# An antibody Fv against elongation factor P hydroxylase

A glutamate on a loop of elongation factor P hydroxylase offers an antibody both a negative charge and a backbone to hydrogen-bond with. The binder here is an Fv that starts with its heavy chain against that loop. All structures and changes in binding come from a computational model, and none is measured.

Target: MSAAGSVASTQDVSSPLCVKRVEAVFSRCFLARANTRLSGGYAEPLYLPAEKTGQMNVLRYREDFFASALHEVAHWCIAGSTRRLQTDFGYWYAPDGRNVAQQQAFENVEYKPQALEWFFARACGHNFRISADNLDGSAAGQGLNDAFELRVLVQAKHWCRVGLPPDGSLFFRALCREFGAEGSLNCLEFSLSSLK

Starting Fv: VH: QVQLQQSGAELSKPGASVKMSCKASGYTFTSHLLHWIKQRPGQGLEWIGYINPKSGKTEYNQNFKDKATLTADKSSSTAYMELSSLTSEDSAVYYCARLNSINAYWGQGTTLTVSS VL: DIQLTQSPSSLAVSAGDNVTMSCKSSQSLLPGRRFKNNLAWYQQKPGQSPKLLIYWASKRYSGVPDRFTGSGSGTDFTLTISRVQVEDLAIYYCHQPSGRSTFGGGTKLEIK

A model of the two together, with the target as the first chain:
């Protein structure tokens, strides 16, 4: 969501929020252990497993958008081993049914990745914003959005108590080292007012 | 070069079982799902299931749940499908395939003939 | 599971004709506004394994002639073959590759 202009010139090479720093952190964490690199400059996000021996898996994020990079890494960290063997974003599968049911199914796969993205944003000093996208562009009513924000908050608070998932923890700590942030989970506070 | 080399043609009797293989090369075997597809003579393509070669986890078409068993051997980069309780309806070409939303690599097919 | 319905089941045309075939999905194959339609088209010539022609509904696979054009979105998809050639004799399948994979029933193209 960051763009050139008055809202933080973070795309400058000397900027503390340059997305290339996120790419470098990702490579330090996952290039060797997962044969995966994070790459921007694309119109749409996508995960691409390596096609042939000697190639790498590629996690693509949208344009040079900082939030897109964090969002895609969060999904990748939550994805299971089977999901990482496919070219897709598994949250895009909605069952047939009512529009409300389709929105809730989408949100059931999104709340953990977005809670994890919130930790990543905190590590980078970046403002986190909820993404409530769905299959047909329809948004759930205001009550469903509020409930989803609460699910994300509850998940973030849970992880403050019990720790992040393994790949998420690795990336979070590495982001904290790169951006100079406090890495202790018990020093982080999450609230609904931070989302507004 | 990504290749999937399947085992040779099989001739079986009703009631027997058969196990066929699919050897992968040219890519990291554990980095992609491997699918199995049935095609009866003159018929379309029917998805049987997939295996995750890293974990051994499988998913099956409901029609094949009691018919097919998928396994994989990481050390030989080889996937297997066993078909049980054979009937004439199982006579078909069986493909293994590495499929995702942007690429497809198919084996050459294994022909199974079930006859009394 | 997602169902893919192809029509027509067969076509017979002369070389040089343009042909169009349809694939309809029981659910949307577009996972969100910012993503790609998860639909592929395959060509299977007699005695051969299927070969990928089109992915993401409209993107031609490497080496596929530009007379093959995929279009459509959501639940309705079309494969068009311009200036059909004799070597285009095949059965064409649409395919949804995600998770529990699904194939359409096929459209057989014959050249007079």
């Amino acid at each position: 969501m960051s763009a050139a202009g008055s809202v933080a010139s973070t795309q400058d090479v000397s900027s503390p929020l340059c997305v290339k720093r996120v790419e470098a952190v990702f490579s330090r964490c996952f290039l060797a252990r997962a044969n995966t690199r994070l790459s921007g400059g694309y119109a749409e996000p996508l995960y691409l497993p390596a096609e042939k021996t000697g190639q790498m898996n590629v996690l693509r994020y949208r344009e040079d958008f900082f939030a897109s990079a964090l969002h895609e890494v969060a999904h990748w960290c939550i994805a299971g081993s089977t999901r990482r063997l496919q070219t897709d974003f598994g949250y895009w599968y909605a069952p047939d049914g009512r529009n409300v049911a389709q929105q809730q199914a989408f949100e059931n796969v999104e709340y953990k990745p977005q809670a994890l993205e919130w930790f990543f944003a905190r590590a980078c000093g970046h403002n986190f914003r909820i993404s409530a996208d769905n299959l047909d562009g329809s948004a759930a009513g205001q009550g469903l959005n509020d409930a989803f924000e609460l699910r994300v908050l509850v998940q973030a608070k849970h992880w403050c108590r019990v720790g992040l998932p393994p790949d998420g923890s690795l990336f979070f700590r590495a982001l904290c080292r790169e951006f100079g942030a406090e890495g202790s989970l018990n020093c982080l506070e999450f609230s609904l007012s931070s989302l507004k | 070069q990504v290749q999937l080399q399947q085992s040779g043609a099989e001739l079986s009797k009703p009631g027997a079982s058969v196990k066929m293989s699919c050897k992968a090369s040219g890519y990291t075997f554990t980095s992609h799902l491997l699918h199995w597809i049935k095609q009866r003579p003159g018929q379309g393509l029917e998805w049987i299931g997939y295996i995750n070669p890293k974990s051994g986890k499988t998913e099956y078409n409901q029609n094949f749940k009691d018919k097919a068993t998928l396994t994989a051997d990481k050390s030989s980069s080889t996937a297997y499908m066993e078909l049980s309780s054979l009937t004439s309806e199982d006579s078909a070409v069986y493909y293994c395939a590495r499929l995702n939303s942007i690429n497809a690599y198919w084996g050459q097919g294994t022909t199974l003939t079930v006859s009394s | 599971d997602i169902q893919l319905t192809q029509s027509p089941s067969s076509l017979a045309v002369s070389a040089g004709d343009n042909v169009t075939m349809s694939c309809k999905s029981s659910q949307s194959l577009l996972p969100g506004r910012r993503f790609k339609n998860n639909l592929a088209w395959y060509q299977q010539k007699p005695g051969q394994s299927p070969k990928l022609l089109i992915y993401w509904a409209s993107k031609r696979y490497s080496g596929v002639p530009d007379r093959f054009t995929g279009s459509g979105s959501g639940t309705d998809f079309t494969l068009t073959i311009s200036r059909v050639q004799v070597e285009d004799l095949a059965i064409y399948y649409c395919h949804q590759p995600s998770g529990r994979s699904t194939f359409g029933g096929g459209t057989k193209l014959e050249i007079k």

Numbering runs sequentially along each chain. H: and L: mark the binder's heavy and light chains, and unprefixed residues are the target's. Each round alters the parent, the best design so far.

## CDR-H1 and the surrounding loops

Round 1 makes H:H32W/H:L33Y. H:His32 rests on Pro49 and hydrogen-bonds to the Ala50 backbone, while H:Leu33 lies against Thr82, Leu85 and Gln86. The predicted outcome for target engagement is a large loss. No reliable pose emerges, perhaps because the larger rings crowd this surface.

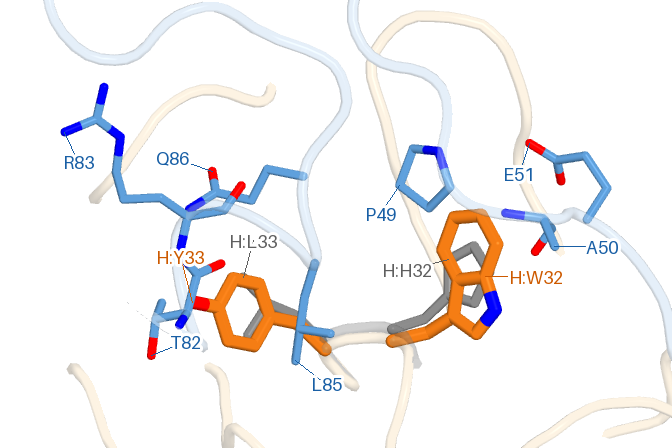
H:H32W/H:L33Y laid onto the parent's pose near Pro49, Ala50 and Leu85, with old side chains gray, new ones orange and target residues blue. The close-ups each come from a single predicted structure, whose polar contacts are dashed; the description keeps to bonds found in a majority of the models.

Round 2 tries H:R98T/L:G32V/L:R33T. H:Arg98 holds Glu51 by a salt bridge and a backbone hydrogen bond, L:Arg33 pairs with Asp133, and L:Gly32 has no steady partner. This binder is a far weaker predicted hit than the parent. The model cannot place it with confidence, plausibly because threonine can replace neither salt bridge.

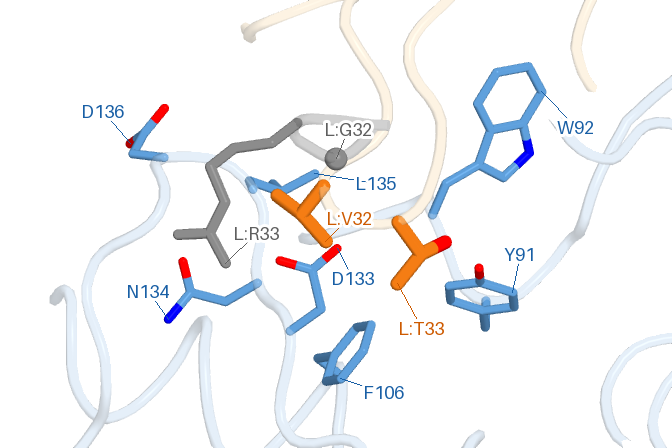
L:G32V/L:R33T laid onto the parent's pose near Trp92, Phe106 and Asp133.

Round 3 brings H:S55Y/L:Q27R. H:Ser55 only grazes Ser81, and L:Gln27 makes no lasting contact. The model reports impaired binding. The pose is uncertain, and the old contacts do not explain the loss.

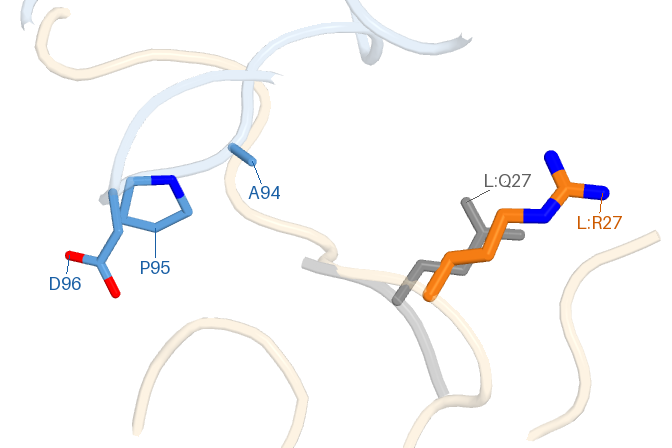
L:Q27R near Ala94, Pro95 and Asp96.

## CDR-H3 at Thr87 and Glu51

Round 4 makes a single swap, H:N100D, where the asparagine touches and hydrogen-bonds to Thr87. Predicted affinity goes up sharply, and the variant becomes the parent. H:Asp100 keeps that bond and also meets Gln86, while H:Leu33 gains a backbone bond to Leu85. A carboxylate of the same size as the amide is probably a better acceptor for the threonine hydroxyl.

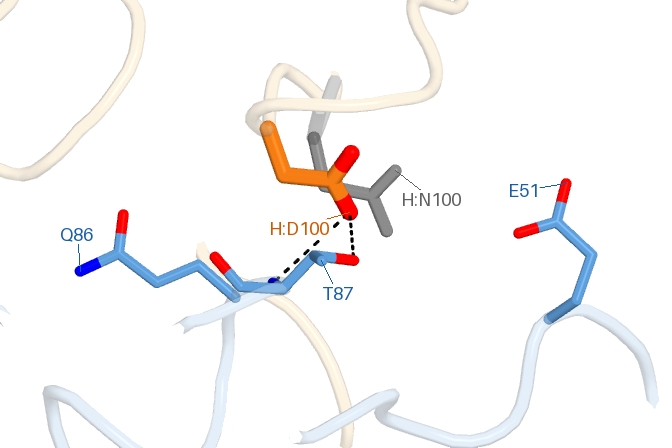
H:N100D beside Gln86 and Thr87.

Round 5 combines H:Y27F/H:N103G/H:Y105L. H:Tyr27 touches Lys52 and has a backbone hydrogen bond to Thr53, and H:Asn103 and H:Tyr105 both hydrogen-bond to Glu51. The computed outcome for engagement is a large loss. No dependable pose remains. Stripping donors from around Glu51 is a likely cause, though no swap is tested alone.

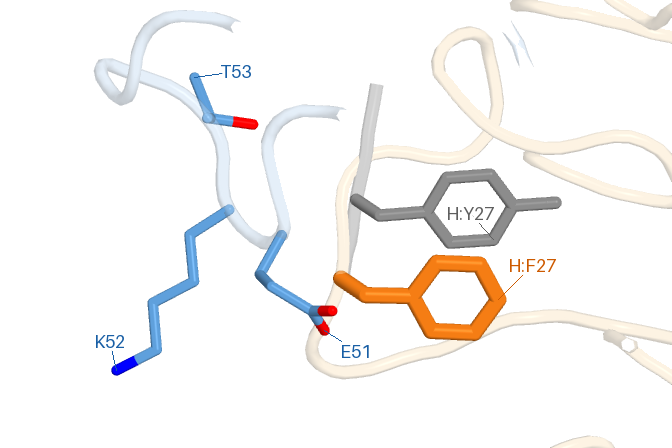
H:Y27F beside Glu51, Lys52 and Thr53.

Round 6 tests H:D100K, replacing the aspartate that sits against Gln86 and bonds to Thr87. The resulting binder is a much weaker predicted hit than the parent. Its placement is unresolved. Lysine is long, positive and unable to accept a hydrogen bond, so the position seems to want a short acceptor.

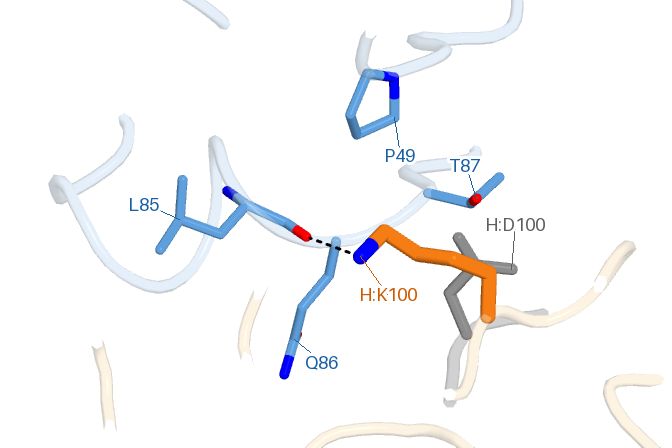
H:D100K near Leu85, Gln86 and Thr87.

## CDR-L1 and its partner loops

Round 7 makes L:G32P at a glycine that just brushes Asp133. The model returns severely impaired binding. It settles on no pose, possibly because proline restricts a backbone that glycine left flexible.

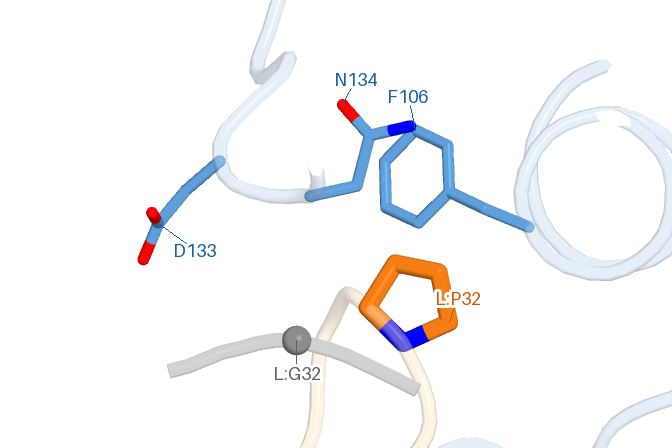
L:G32P laid onto the parent's pose near Phe106, Asp133 and Asn134.

Round 8 tries H:N103K/L:G32P/L:G99M. H:Asn103 hydrogen-bonds to Glu51, L:Gly32 skims Asp133, and the L:Gly99 backbone bonds to Gln86. Predicted affinity rises, and all three swaps pass into the parent. H:Lys103 forms a salt bridge with Glu51, L:Pro32 nestles against Trp92, Phe106 and Glu110, and L:Met99 reaches Arg83. Since the proline fares badly alone, its companions may support a pose that accommodates it.

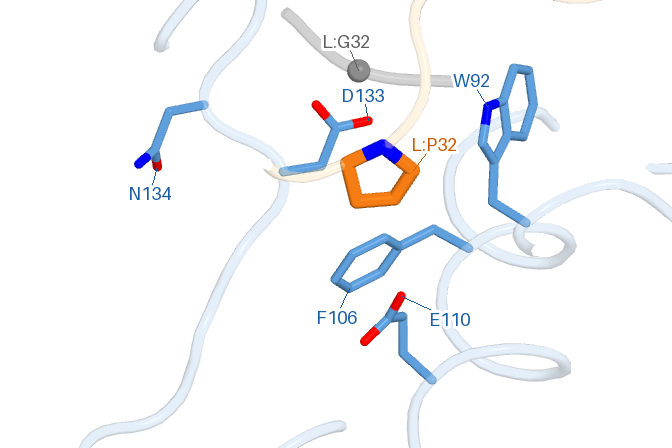
L:G32P with Trp92, Phe106 and Glu110.

Round 9 introduces H:T28A/H:N52F/L:S98G. H:Thr28 bonds to the backbones of Glu51 and Thr53, H:Asn52 bonds to Thr82 and touches Leu85, and L:Ser98 leans on Tyr93. The modelled outcome is a large loss of engagement. H:Phe52 keeps only Leu85, H:Ala28 barely reaches Thr53, and L:Gly98 leaves Tyr93. New contacts elsewhere apparently cannot repay the lost hydrogen bonds.

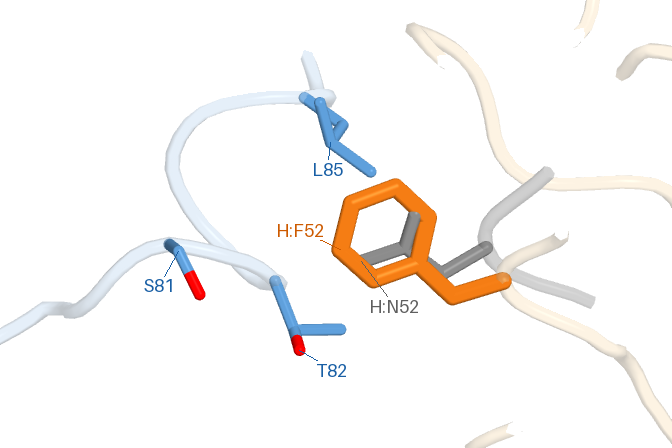
H:N52F beside Ser81, Thr82 and Leu85.

Round 10 tests L:R34K. The arginine lies on Pro45 and Phe89, pairs with Glu72 and bonds to the Phe89 backbone. With lysine, the binder is a weaker predicted hit than the parent. L:Lys34 touches Phe89 and Gly90 but loses both polar links. Charge alone is evidently insufficient, and arginine's reach and broad guanidinium probably matter.

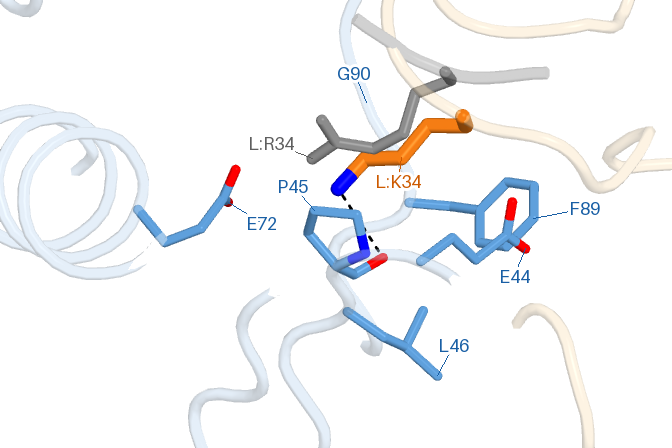
L:R34K among Pro45, Glu72, Phe89 and Gly90.

## From CDR-H2 to the edges of the site

Round 11 pairs H:N52D/L:P31N. H:Asn52 bonds to Thr82 and touches Leu85, while L:Pro31 rests on Phe89, Gly90 and Trp92. The model gives improved binding, and both swaps are carried forward. H:Asp52 keeps the bond and adds packing on Thr82, whereas L:Asn31 only grazes Asp88. The pose shifts, with H:Gly26 bonding to Thr53 in place of H:Thr28. Another aspartate–threonine pairing may help, but so may a more flexible CDR-L1.

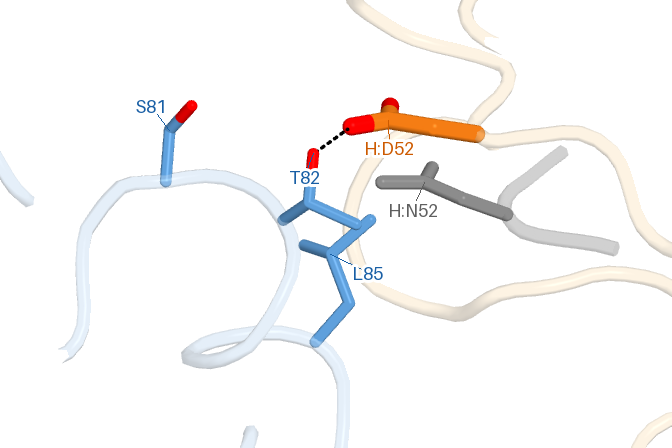
H:N52D against Thr82 and Leu85.

Round 12 makes H:L34M/L:A57G/L:S98T. H:Leu34 and L:Ala57 have no steady target contact, and L:Ser98 now lightly touches Gln86 and Tyr91. Predicted affinity stays about the same, and the parent is retained. L:Thr98 settles against Tyr91 and Tyr93, while the other two stay out of contact. The added packing seems to count for little.

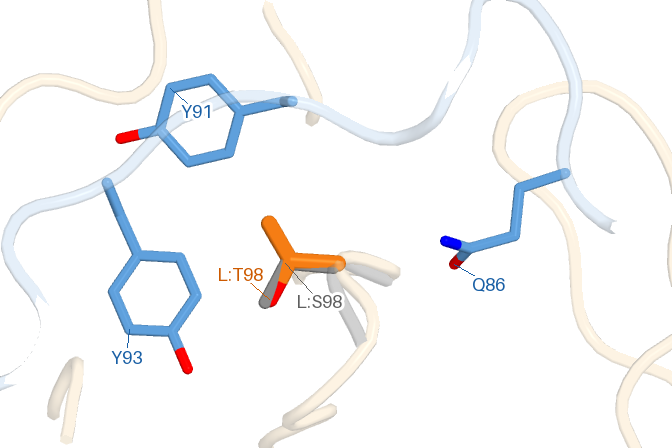
L:S98T near Gln86, Tyr91 and Tyr93.

Round 13 tries H:G26E/L:R33N/L:R34V. H:Gly26 bonds through its backbone to Thr53. Both arginines now form salt bridges with Glu72 and Asp88, and L:Arg33 also engages Glu110, His75 and Val109. The predicted outcome for engagement is a loss. In a shifted pose, H:Glu26 retains backbone pairing with Thr53, L:Asn33 bonds to Glu110, and L:Val34 touches Phe89. Neutral side chains leave the acidic cluster without counter-charges, the likeliest cost.

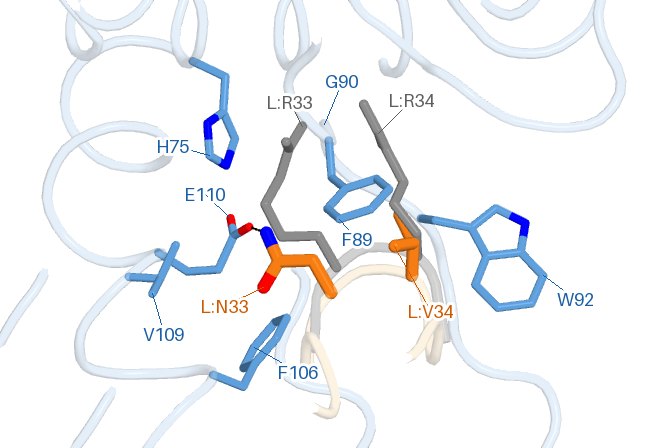
L:R33N/L:R34V near His75, Phe89 and Glu110.

Round 14 combines H:G26E/H:R98T, altering the glycine at Thr53 and the arginine that grips the side chain and backbone of Glu51. This binder is a far weaker predicted hit than the parent. No trustworthy pose is found. H:R98T also features in round 2's large loss, which points to the missing arginine without isolating it.

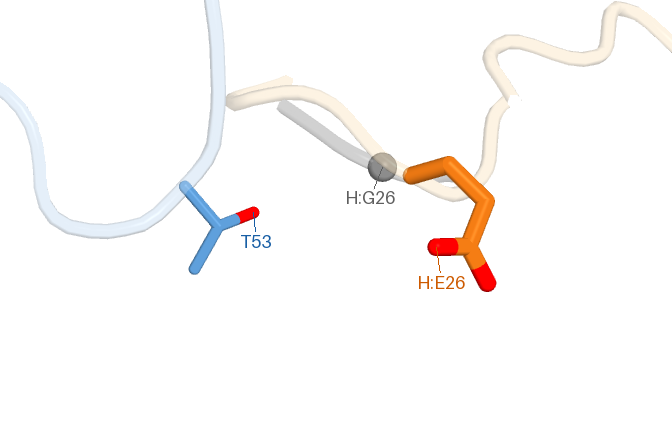
H:G26E laid onto the parent's pose beside Thr53.

## What the target wants

The best design is that of round 11, carrying H:N52D/H:N100D/H:N103K/L:P31N/L:G32P/L:G99M. Its modelled interface is confident, and its predicted binding is far better than that of the starting Fv.

Final Fv: VH: QVQLQQSGAELSKPGASVKMSCKASGYTFTSHLLHWIKQRPGQGLEWIGYIDPKSGKTEYNQNFKDKATLTADKSSSTAYMELSSLTSEDSAVYYCARLDSIKAYWGQGTTLTVSS VL: DIQLTQSPSSLAVSAGDNVTMSCKSSQSLLNPRRFKNNLAWYQQKPGQSPKLLIYWASKRYSGVPDRFTGSGSGTDFTLTISRVQVEDLAIYYCHQPSMRSTFGGGTKLEIK

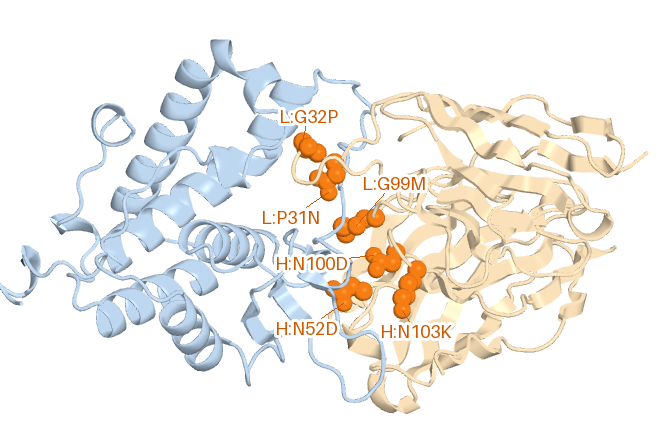
The final complex, with the target pale blue, the binder pale orange and side chains that differ from the start as orange spheres.

The predictions favor positive charges and hydrogen-bond donors at the target's acidic patches. H:Arg98, H:Lys103 and H:Tyr105 surround Glu51, while L:Arg33 and L:Arg34 face Glu72 and Asp88, with L:Arg33 also reaching Glu110. At the threonines they favor short acceptors: H:Asp100 for Thr87, the clearest single gain, and, less certainly, H:Asp52 for Thr82. H:Gly26, H:His32 and H:Leu33 supply backbone hydrogen bonds or modest packing around Thr53, Pro49 and Leu85.

They disfavor lysine at H:100 or L:34, and L:Pro32 without its companion swaps. Combined swaps also argue against larger rings at H:32, H:33 and H:52, and against removing the charges and donors that face the target's carboxylates.